Side-chain replacements in a minibinder against a DUF302 protein

Our target is a DUF302 domain-containing protein from Desulfovibrionaceae.

Here is the target sequence: MDTREIVQIPCSADTLAVWKAFLSALSDSNMSVFAVFDHKQNAEDAGLTMPETKVVVFGNPAAGTPLMNQAPTLALELPLKVLVRETRSGCEIVYTPFSVTAARHGLSAGHAAPNAPDTQDTTAIAQAIDAVDRLLAGLVQQACGSAITR

And here is the starting minibinder: RRVRWPLAPSRSGRPTFSFEDDDGDLIVNATRVDDNGYRARATLFDESESRGGVTVPRTVEFDVKRDDDDDEFDDDEVDDLYDRAIDEFRRRR

Computed backbone of the complex, before any changes:
């Protein structure tokens, strides 16, 4: 199968409005924002040009720590990241589902990781992975909906 | 200043209110914690402190009381929240 597992959600709203709405949604949640990356600013500083392209890095140590204890290489992938970028029709919000990321590191929503320490309930880990994906989907829907009504 | 009505219910099921300044650099959320008390969280994205296109936001939290129970912050109340948040950030440099 050649299909990449990247979620791209188009939003018929201004990119900066969607961006601000996503940051507001994060502020309303129990998530910490660790950093924001502005790729267009970096391009301009180098004398180049590109469309608006912003990434927010965010997470919750209470949720992330048990997952990293179960699969330590997840520290490469956490905290979570979401991209908001300009498109011809408005913008899109882009992320890799956490279930995909977790599977690459030996965790599956329905199965115990092959190399995971035998210290965690496999049901609890599966539920945690599903909760992250529900959070991501909910944040995206909330941000786009808010930006359209602005 | 803009006042945005709740983006989502709080984790406790109590309403959360969100607003931002005109430039979008300061986001303040106020979550009701009792009959007239709120817990505010202010997040500042100060691009003047960016390095290599990276901004690390700063966050402060503080408690607020309102006499009204209608969950609608008027313009003066929003201004007070904004001023309080700025004062908190200035104390931390």
């Amino acid at each position: 199968m050649d299909t990449r597992e990247i979620v791209q959600i188009p939003c018929s709203a201004d990119t900066l409005a969607v961006w601000k709405a996503f940051l507001s949604a994060l502020s309303d949640s129990n998530m910490s924002v660790f950093a924001v990356f502005d790729h267009k600013q970096n391009a301009e500083d180098a004398g180049l040009t590109m469309p608006e392209t912003k990434v927010v890095v965010f997470g919750n140590p209470a949720a992330g720590t048990p997952l990293m204890n179960q699969a330590p290489t997840l520290a490469l992938e956490l905290p979570l990241k979401v991209l908001v970028r300009e498109t011809r029709s408005g913008c899109e919000i882009v992320y890799t589902p956490f279930s995909v990321t977790a599977a690459r590191h030996g965790l599956s929503a329905g199965h115990a990781a092959p190399n995971a320490p035998d210290t965690q309930d496999t049901t609890a880990i599966a539920q945690a992975i599903d909760a992250v994906d529900r959070l991501l989907a909910g944040l995206v829907q909330q941000a786009c909906g808010s930006a359209i009504t602005r | 200043r803009r006042v945005r009505w709740p983006l989502a219910p709080s984790r406790s099921g109590r309403p959360t209110f969100s607003f931002e300044d005109d430039d979008g650099d300061l986001i303040v959320n106020a979550t009701r914690v009792d009959d007239n008390g709120y817990r505010a969280r202010a997040t500042l994205f100060d691009e003047s402190e960016s390095r290599g296109g990276v901004t690390v936001p700063r966050t402060v939290e503080f408690d607020v009381k309102r006499d009204d129970d209608d969950d609608e912050f008027d313009d003066d109340e929003v201004d007070d929240l904004y001023d309080r948040a700025i004062d908190e950030f200035r104390r931390r440099r």

Every structure and every effect we discuss comes from a computer prediction, and none has been measured.

1. We begin with E20Y, in the binder's first strand. The starting design, our first reference, has no reliable predicted position on the target, so we cannot say what its Glu20 touches. Of the reference and the E20Y variant, neither is predicted to be the better binder. Trading the charge for an aromatic ring leaves the placement uncertain, and we keep glutamate.

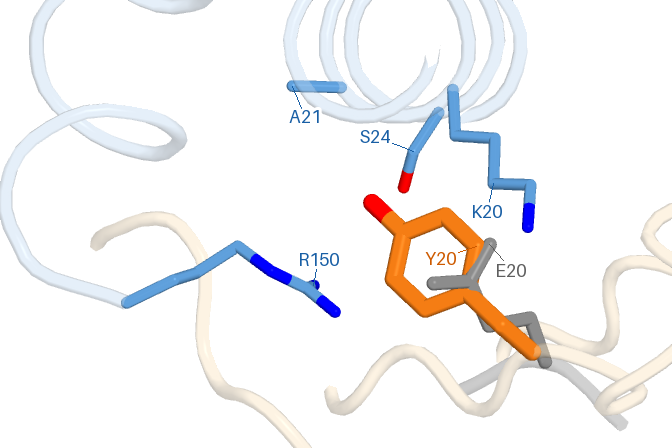
Close-up of E20Y with target Lys20, Ala21, Ser24 and Arg150; in these close-ups the old side chain is gray, the new one orange and the target's residues blue. Dashes in these pictures mark polar contacts in a single prediction; the discussion ignores those that don't recur across predictions.

2. S18V lies in the same strand, where binder Ser18 likewise has no contacts we can trust. Against the target, the S18V form is predicted to perform far better than the reference. The binder now takes up a defined position, with Val18 just grazing Lys20 and Ser24 on a target helix. Such light contact hardly explains so large a gain; valine favors strand structure, so it may help by steadying the binder's sheet. This variant becomes the reference.

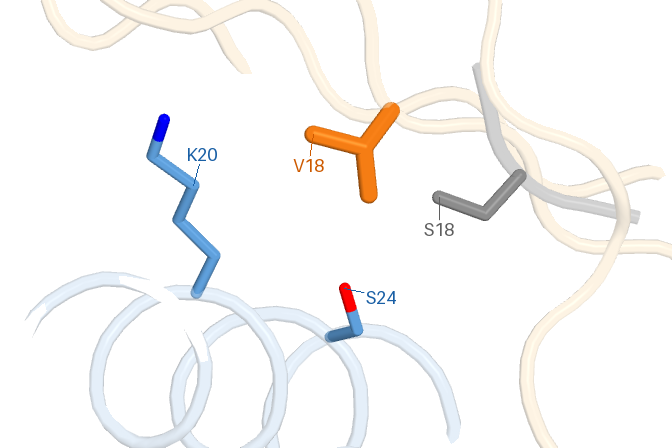
S18V with target Lys20 and Ser24, the old binder superimposed on the new pose.

3. Now take S10Y, in the loop before the first strand. Binder Ser10 rests against target Asp28 and forms a hydrogen bond with it. In the model, S10Y appears detrimental to binding. Tyr10 finds no lasting contact with the target. Both residues carry a hydroxyl, but tyrosine holds it at the end of a long, rigid ring, probably too far out to meet the carboxylate. Serine stays.

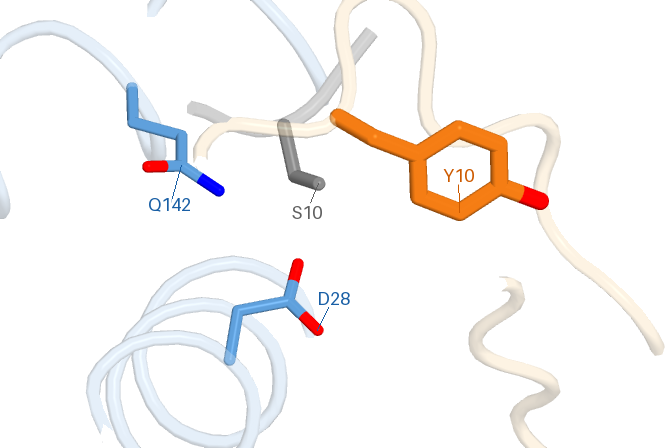
S10Y with target Asp28 and Gln142.

4. L7F is in that loop too, where binder Leu7 lies against target Ala21 and Ser146. Per the model, L7F probably does not alter affinity for the target. Phe7 keeps both partners and also reaches target Lys20. The site seems to accommodate either hydrophobic side chain without rewarding the extra surface, and we keep leucine.

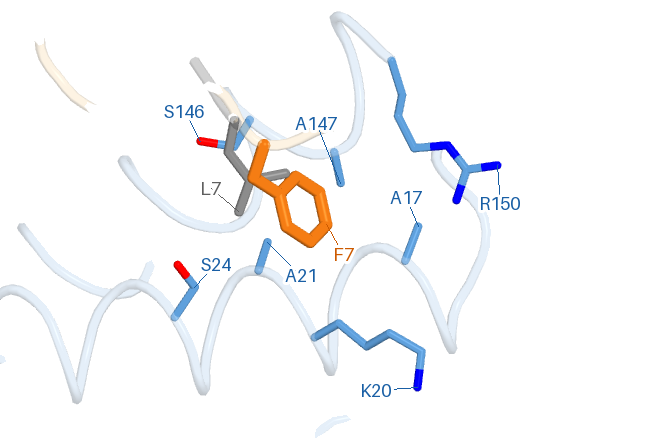
L7F with target Ala17, Lys20, Ala21, Ser24, Ser146, Ala147 and Arg150.

5. D25Q takes us to the second strand, where binder Asp25 sits against target Lys20 and forms a salt bridge with it. With the reference as the point of comparison, the predicted binding outcome is a loss. Gln25 still touches the lysine and hydrogen-bonds to its backbone, but a neutral amide cannot pair with its charge. Elsewhere, binder Asn29 loses a hydrogen bond to target Ser27, while binder Arg41 gains one to the backbone of target Ser29. The missing salt bridge is the likeliest cause, and aspartate stays.

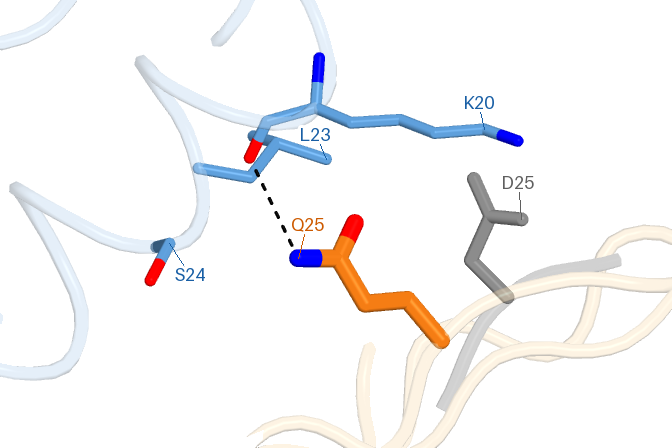
D25Q with target Lys20, Leu23 and Ser24.

6. With P6D we return to the early loop, at a proline that has no consistent contact with the target. Computed affinity following P6D turns out higher. Asp6 only brushes target Ile148, so the contacts do not account for the gain. One possibility is that removing proline's ring lets the loop settle more comfortably. We carry P6D forward alongside S18V.

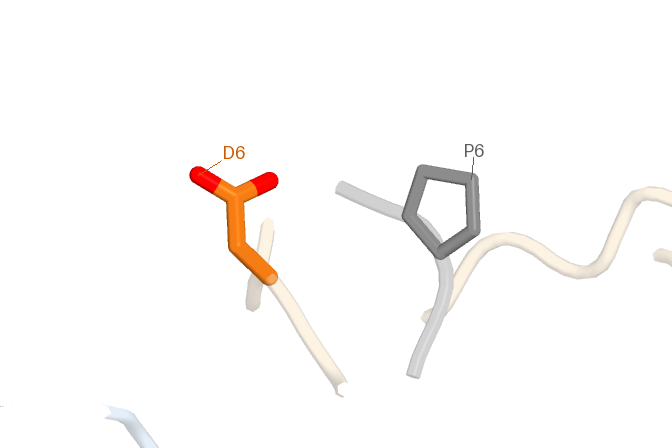
P6D, the old binder superimposed on the new pose, with no target residue near enough to draw.

7. Next is F45L, in the third strand. Binder Phe45 lies on a hydrophobic patch formed by Leu23 of the target helix and Val33 and Val36 in the target's strand region. Of the reference and the F45L variant, the better predicted binder is the reference. Leu45 keeps Leu23 and Val36 but no longer reaches Val33. Among other shifts, binder Thr55 loses its packing against target Val36, and binder Arg14 trades a salt bridge with target Asp28 for a hydrogen bond to Asn30. Leucine probably matches the shape of this patch less well, so phenylalanine stays.

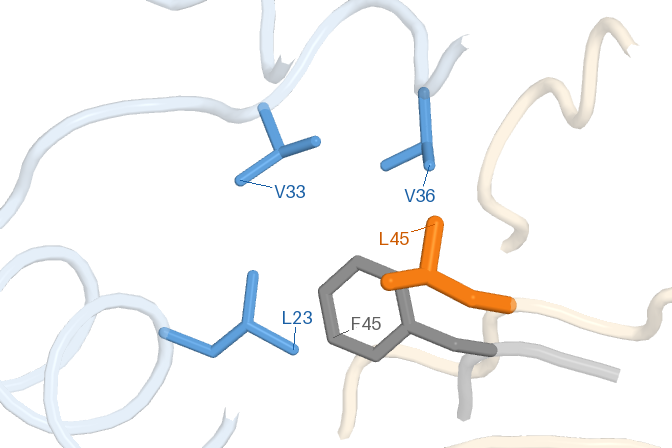
F45L with target Leu23, Val33 and Val36.

8. A8V enlarges a loop residue, binder Ala8, that rests on target Ser146. Against the target, the A8V form is expected to perform worse than the reference. Val8 touches target Ser24 instead, and nearby, binder Trp5 comes away from target Ala17 and Lys20, and binder Leu7 from Ala21. The branched side chain may force the loop to sit differently. We keep alanine.

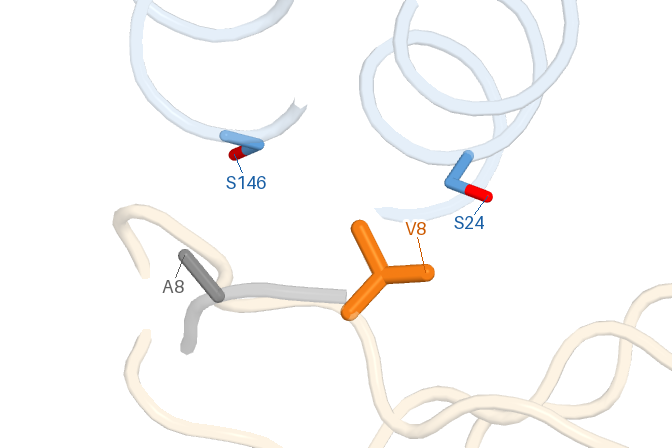
A8V with target Ser24 and Ser146, the old binder superimposed on the new pose.

9. V56I sits in the loop after the third strand, where binder Val56 makes only glancing contact with target Phe34. The replacement appears inconsequential for predicted binding. Ile56 settles against target Ala35, but this seems to be a peripheral spot where one more carbon buys little. Valine stays.

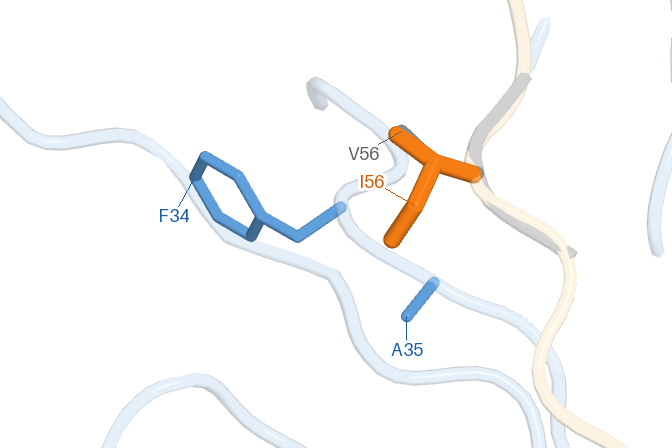
V56I with target Phe34 and Ala35.

10. S12V concerns another loop serine, binder Ser12, which hydrogen-bonds to target Asp28. Per the model, S12V probably lowers affinity for the target. Val12 holds no stable target contact, and the surrounding stretch loosens: binder Trp5, Ala8 and Arg11 lose their packing against target Lys20, Ser146 and Gln142, respectively. Valine has no hydroxyl to offer the aspartate, and that bond plausibly helps pin the loop down. We keep serine.

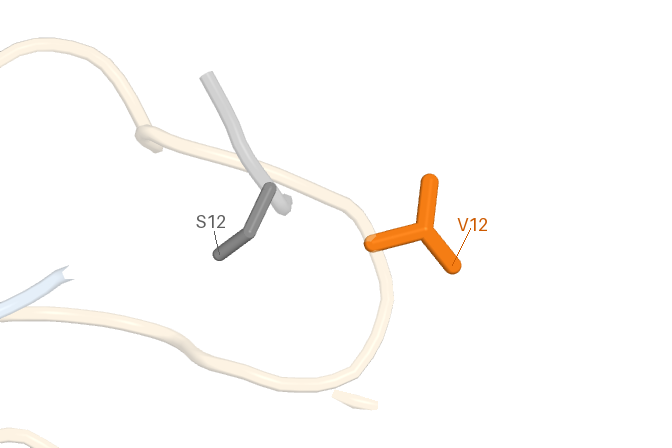
S12V, the old binder superimposed on the new pose, with no target residue near enough to draw.

11. F45W brings us back to binder Phe45 and its contacts with target Leu23, Val33 and Val36. Relative to the reference, the computed binding outcome is a large loss. Trp45 still touches all of those residues, so its partners alone do not explain the drop. Binder Thr55 again loses its packing on target Val36, while binder Arg41 gains a hydrogen bond to the backbone of target Ser27. With both a smaller and a larger side chain faring worse, we can infer a close fit to phenylalanine, which stays.

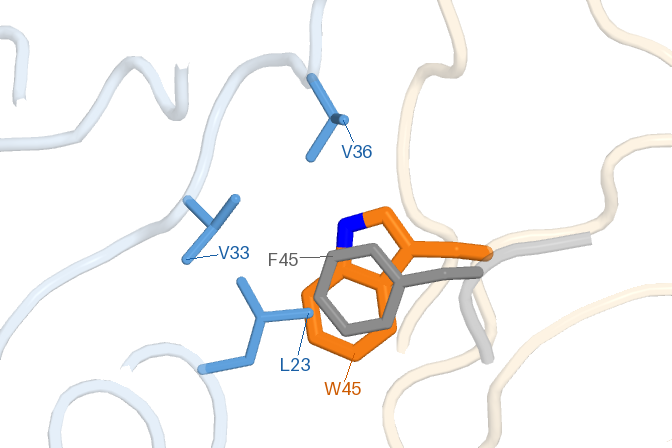
F45W with target Leu23, Val33 and Val36.

12. E20R reverses the charge at binder position 20. In the current reference, the glutamate lies against target Lys20 and forms a salt bridge with it. Predicted affinity following E20R turns out lower. Arg20 still touches the lysine, but now positive charge faces positive charge. Binder Trp5 and Leu7 also lose contacts with the target helix, while binder Pro9 gains one with target Ser146. Repulsion is the natural explanation; the earlier tyrosine brought no like charge and was tried before the binder had a defined position. Glutamate stays.

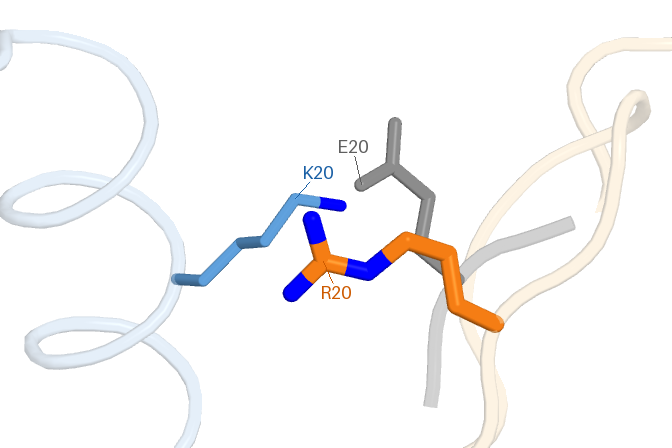
E20R with target Lys20.

13. T16V, in the first strand, swaps a hydroxyl for a methyl group. Binder Thr16 is only lightly in touch with target Ser24 and Asp28. Between the reference and the T16V variant, the model favors the variant as the better binder. Val16 nestles against target Ser27 and Asp28, and the preceding loop engages further: binder Arg11 and Ser12 hydrogen-bond to the backbones of target Gly138 and Asp28, respectively, and binder Arg14 leans on Asp28. Valine probably seats this end of the strand more snugly. Notice that binder Trp5 and Leu7 lose helix contacts here too, so those seem dispensable. T16V joins S18V and P6D in the reference.

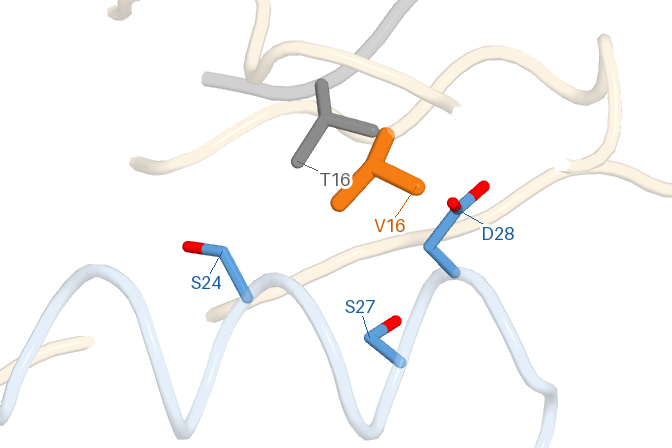
T16V with target Ser24, Ser27 and Asp28.

14. I27Q is in the second strand, where binder Ile27 packs against target Leu23. The I27Q form is predicted to perform far worse against the target than the reference. Gln27 touches target Leu23 and Ser24 and hydrogen-bonds to the backbones of Lys20 and Ser24. However, binder Val16 loses its packing, binder Ser12 loses its bond to the backbone of target Asp28, and binder Glu47 comes close to the like-charged target Asp38. New hydrogen bonds apparently cannot repay the cost of putting a polar amide into a hydrophobic contact. We keep isoleucine.

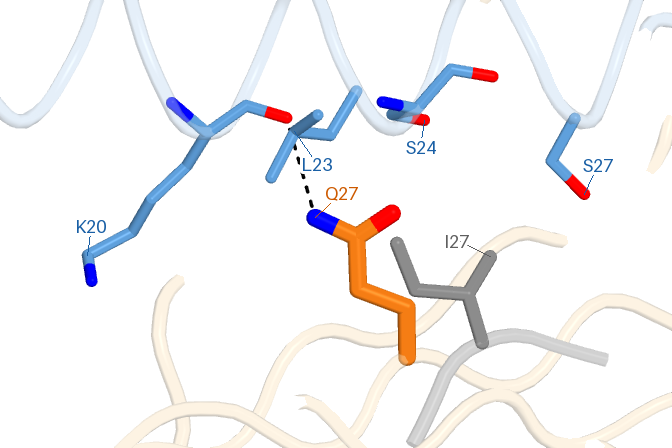
I27Q with target Lys20, Leu23, Ser24 and Ser27.

15. T43E puts a charge in the third strand, where binder Thr43 has no persistent target contact. By the prediction, T43E appears detrimental to binding. Glu43 skims target Ser27, Met31 and Val33, none of which offers a positive charge. Binder Arg14 gains a salt bridge with target Asp28, but binder Ser10, Arg11 and Ser12 each lose a hydrogen bond to the target. An unpaired carboxylate beside the hydrophobic patch may nudge the binder out of position. Threonine stays.

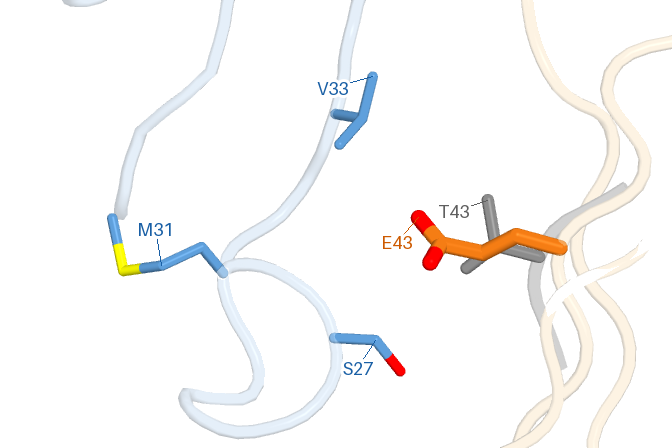
T43E with target Ser27, Met31 and Val33.

16. D74T changes a later loop, where binder Asp74 makes no regular contact with the target. According to the model, D74T probably leaves affinity about where it is. Thr74 does not engage the target either, which suggests that this position lies outside the interface. We keep aspartate.

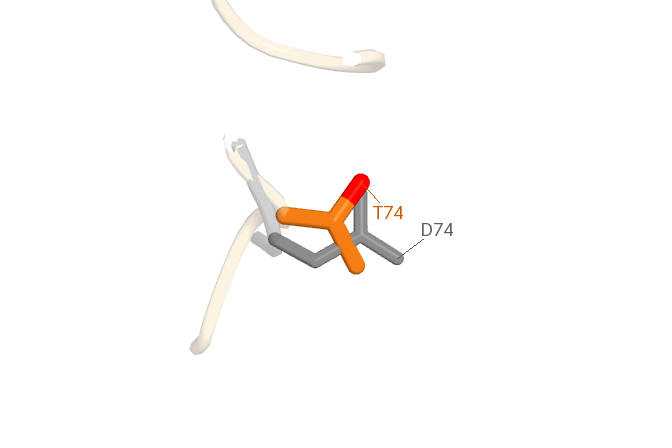
D74T, with no target residue near enough to draw.

17. N29Y is in the second strand. Binder Asn29 hydrogen-bonds to both the backbone and the side chain of target Ser27, and to Asn30 in the loop that follows the target helix. Compared with the reference, the expected binding outcome is a large loss. Tyr29 merely lies against Ser27, with those hydrogen bonds gone, and binder Ser12, Arg14 and Val16 give up contacts nearby, although Arg14 gains a salt bridge with target Asp28. A compact amide can both donate and accept hydrogen bonds at close range, which the bulky ring probably cannot reproduce here. Asparagine stays.

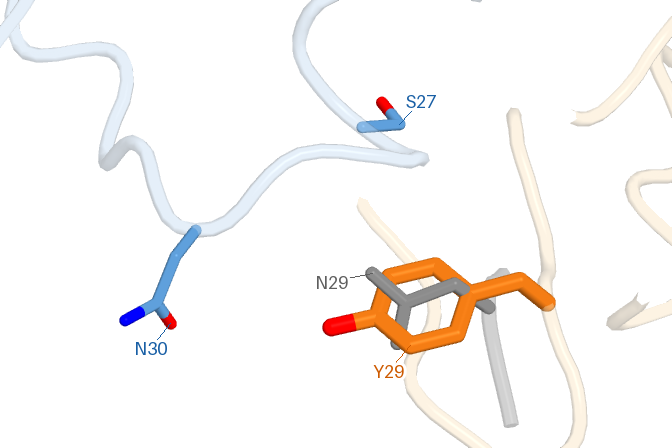
N29Y with target Ser27 and Asn30.

18. P9N lies in the early loop, where binder Pro9 rests against target Ser146. Modelled affinity following P9N turns out lower. Asn9 exchanges that packing for a hydrogen bond from its backbone to target Gln142. Binder Val16 shifts from target Ser27 to Ser24, and binder Glu20 and Asp25 pack against target Lys20. Unlike the proline at position 6, this one touches the target, and its rigidity may help hold the loop in place. We keep it.

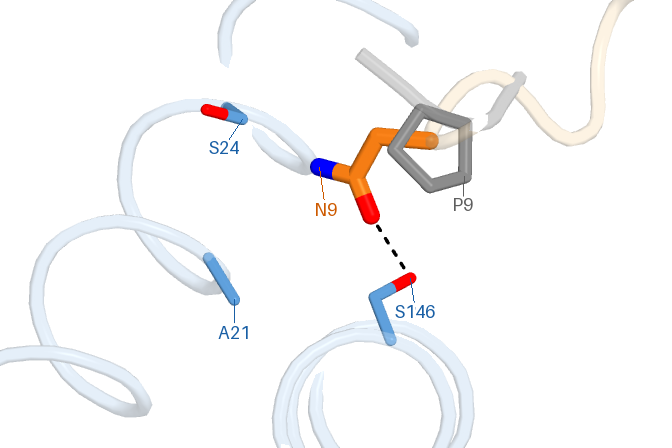
P9N with target Ala21, Ser24 and Ser146.

The best design overall therefore carries S18V, P6D and T16V. It is predicted to bind far better than the start, and its interface is modelled with confidence.

Here is its sequence: RRVRWDLAPSRSGRPVFVFEDDDGDLIVNATRVDDNGYRARATLFDESESRGGVTVPRTVEFDVKRDDDDDEFDDDEVDDLYDRAIDEFRRRR

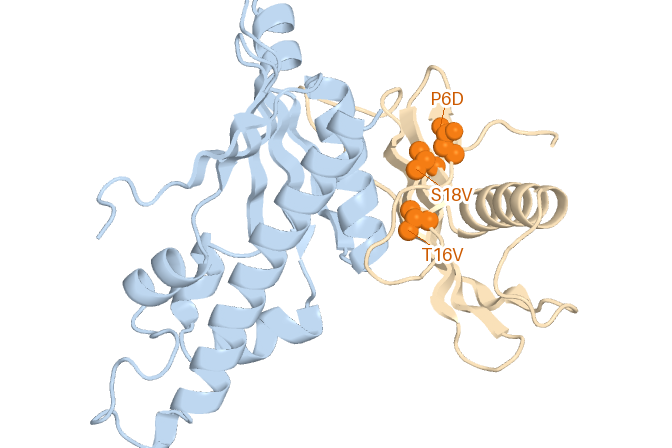
The whole final complex, with the target pale blue, the binder pale orange and the side chains that differ from the start as orange spheres.

So what does this target want from a binder? The predictions favor a well-fitted hydrophobic center: phenylalanine at binder position 45, over target Leu23, Val33 and Val36, and isoleucine at 27, against Leu23. They favor valine at binder positions 16 and 18 and aspartate at 6, although the benefit at 18 and 6 seems indirect.

Around that center, they favor specific polar partners. Target Asp28 takes hydrogen bonds from the small serines at binder positions 10 and 12, supported by Arg11 and Arg14. Target Ser27 and Asn30 suit asparagine at binder position 29, and target Lys20 suits acidic side chains at binder positions 20 and 25. Proline at binder position 9 rests on target Ser146, with a small alanine preferred beside it. The model also shows binder Arg41 bonding to target Asn30 and Ser32, and binder Gly53 and Thr55 pairing backbone to backbone with target Asp38 and Val36, though no variant tests those positions.

The predictions argue against resizing binder Phe45, making position 27 polar, putting bulkier residues at 8, 10, 12 or 29, and placing an acid at 43. Facing target Lys20, they disfavor neutralizing binder Asp25 or reversing the charge of Glu20. Binder positions 7, 56 and 74 tolerate the replacements tried, with no predicted gain.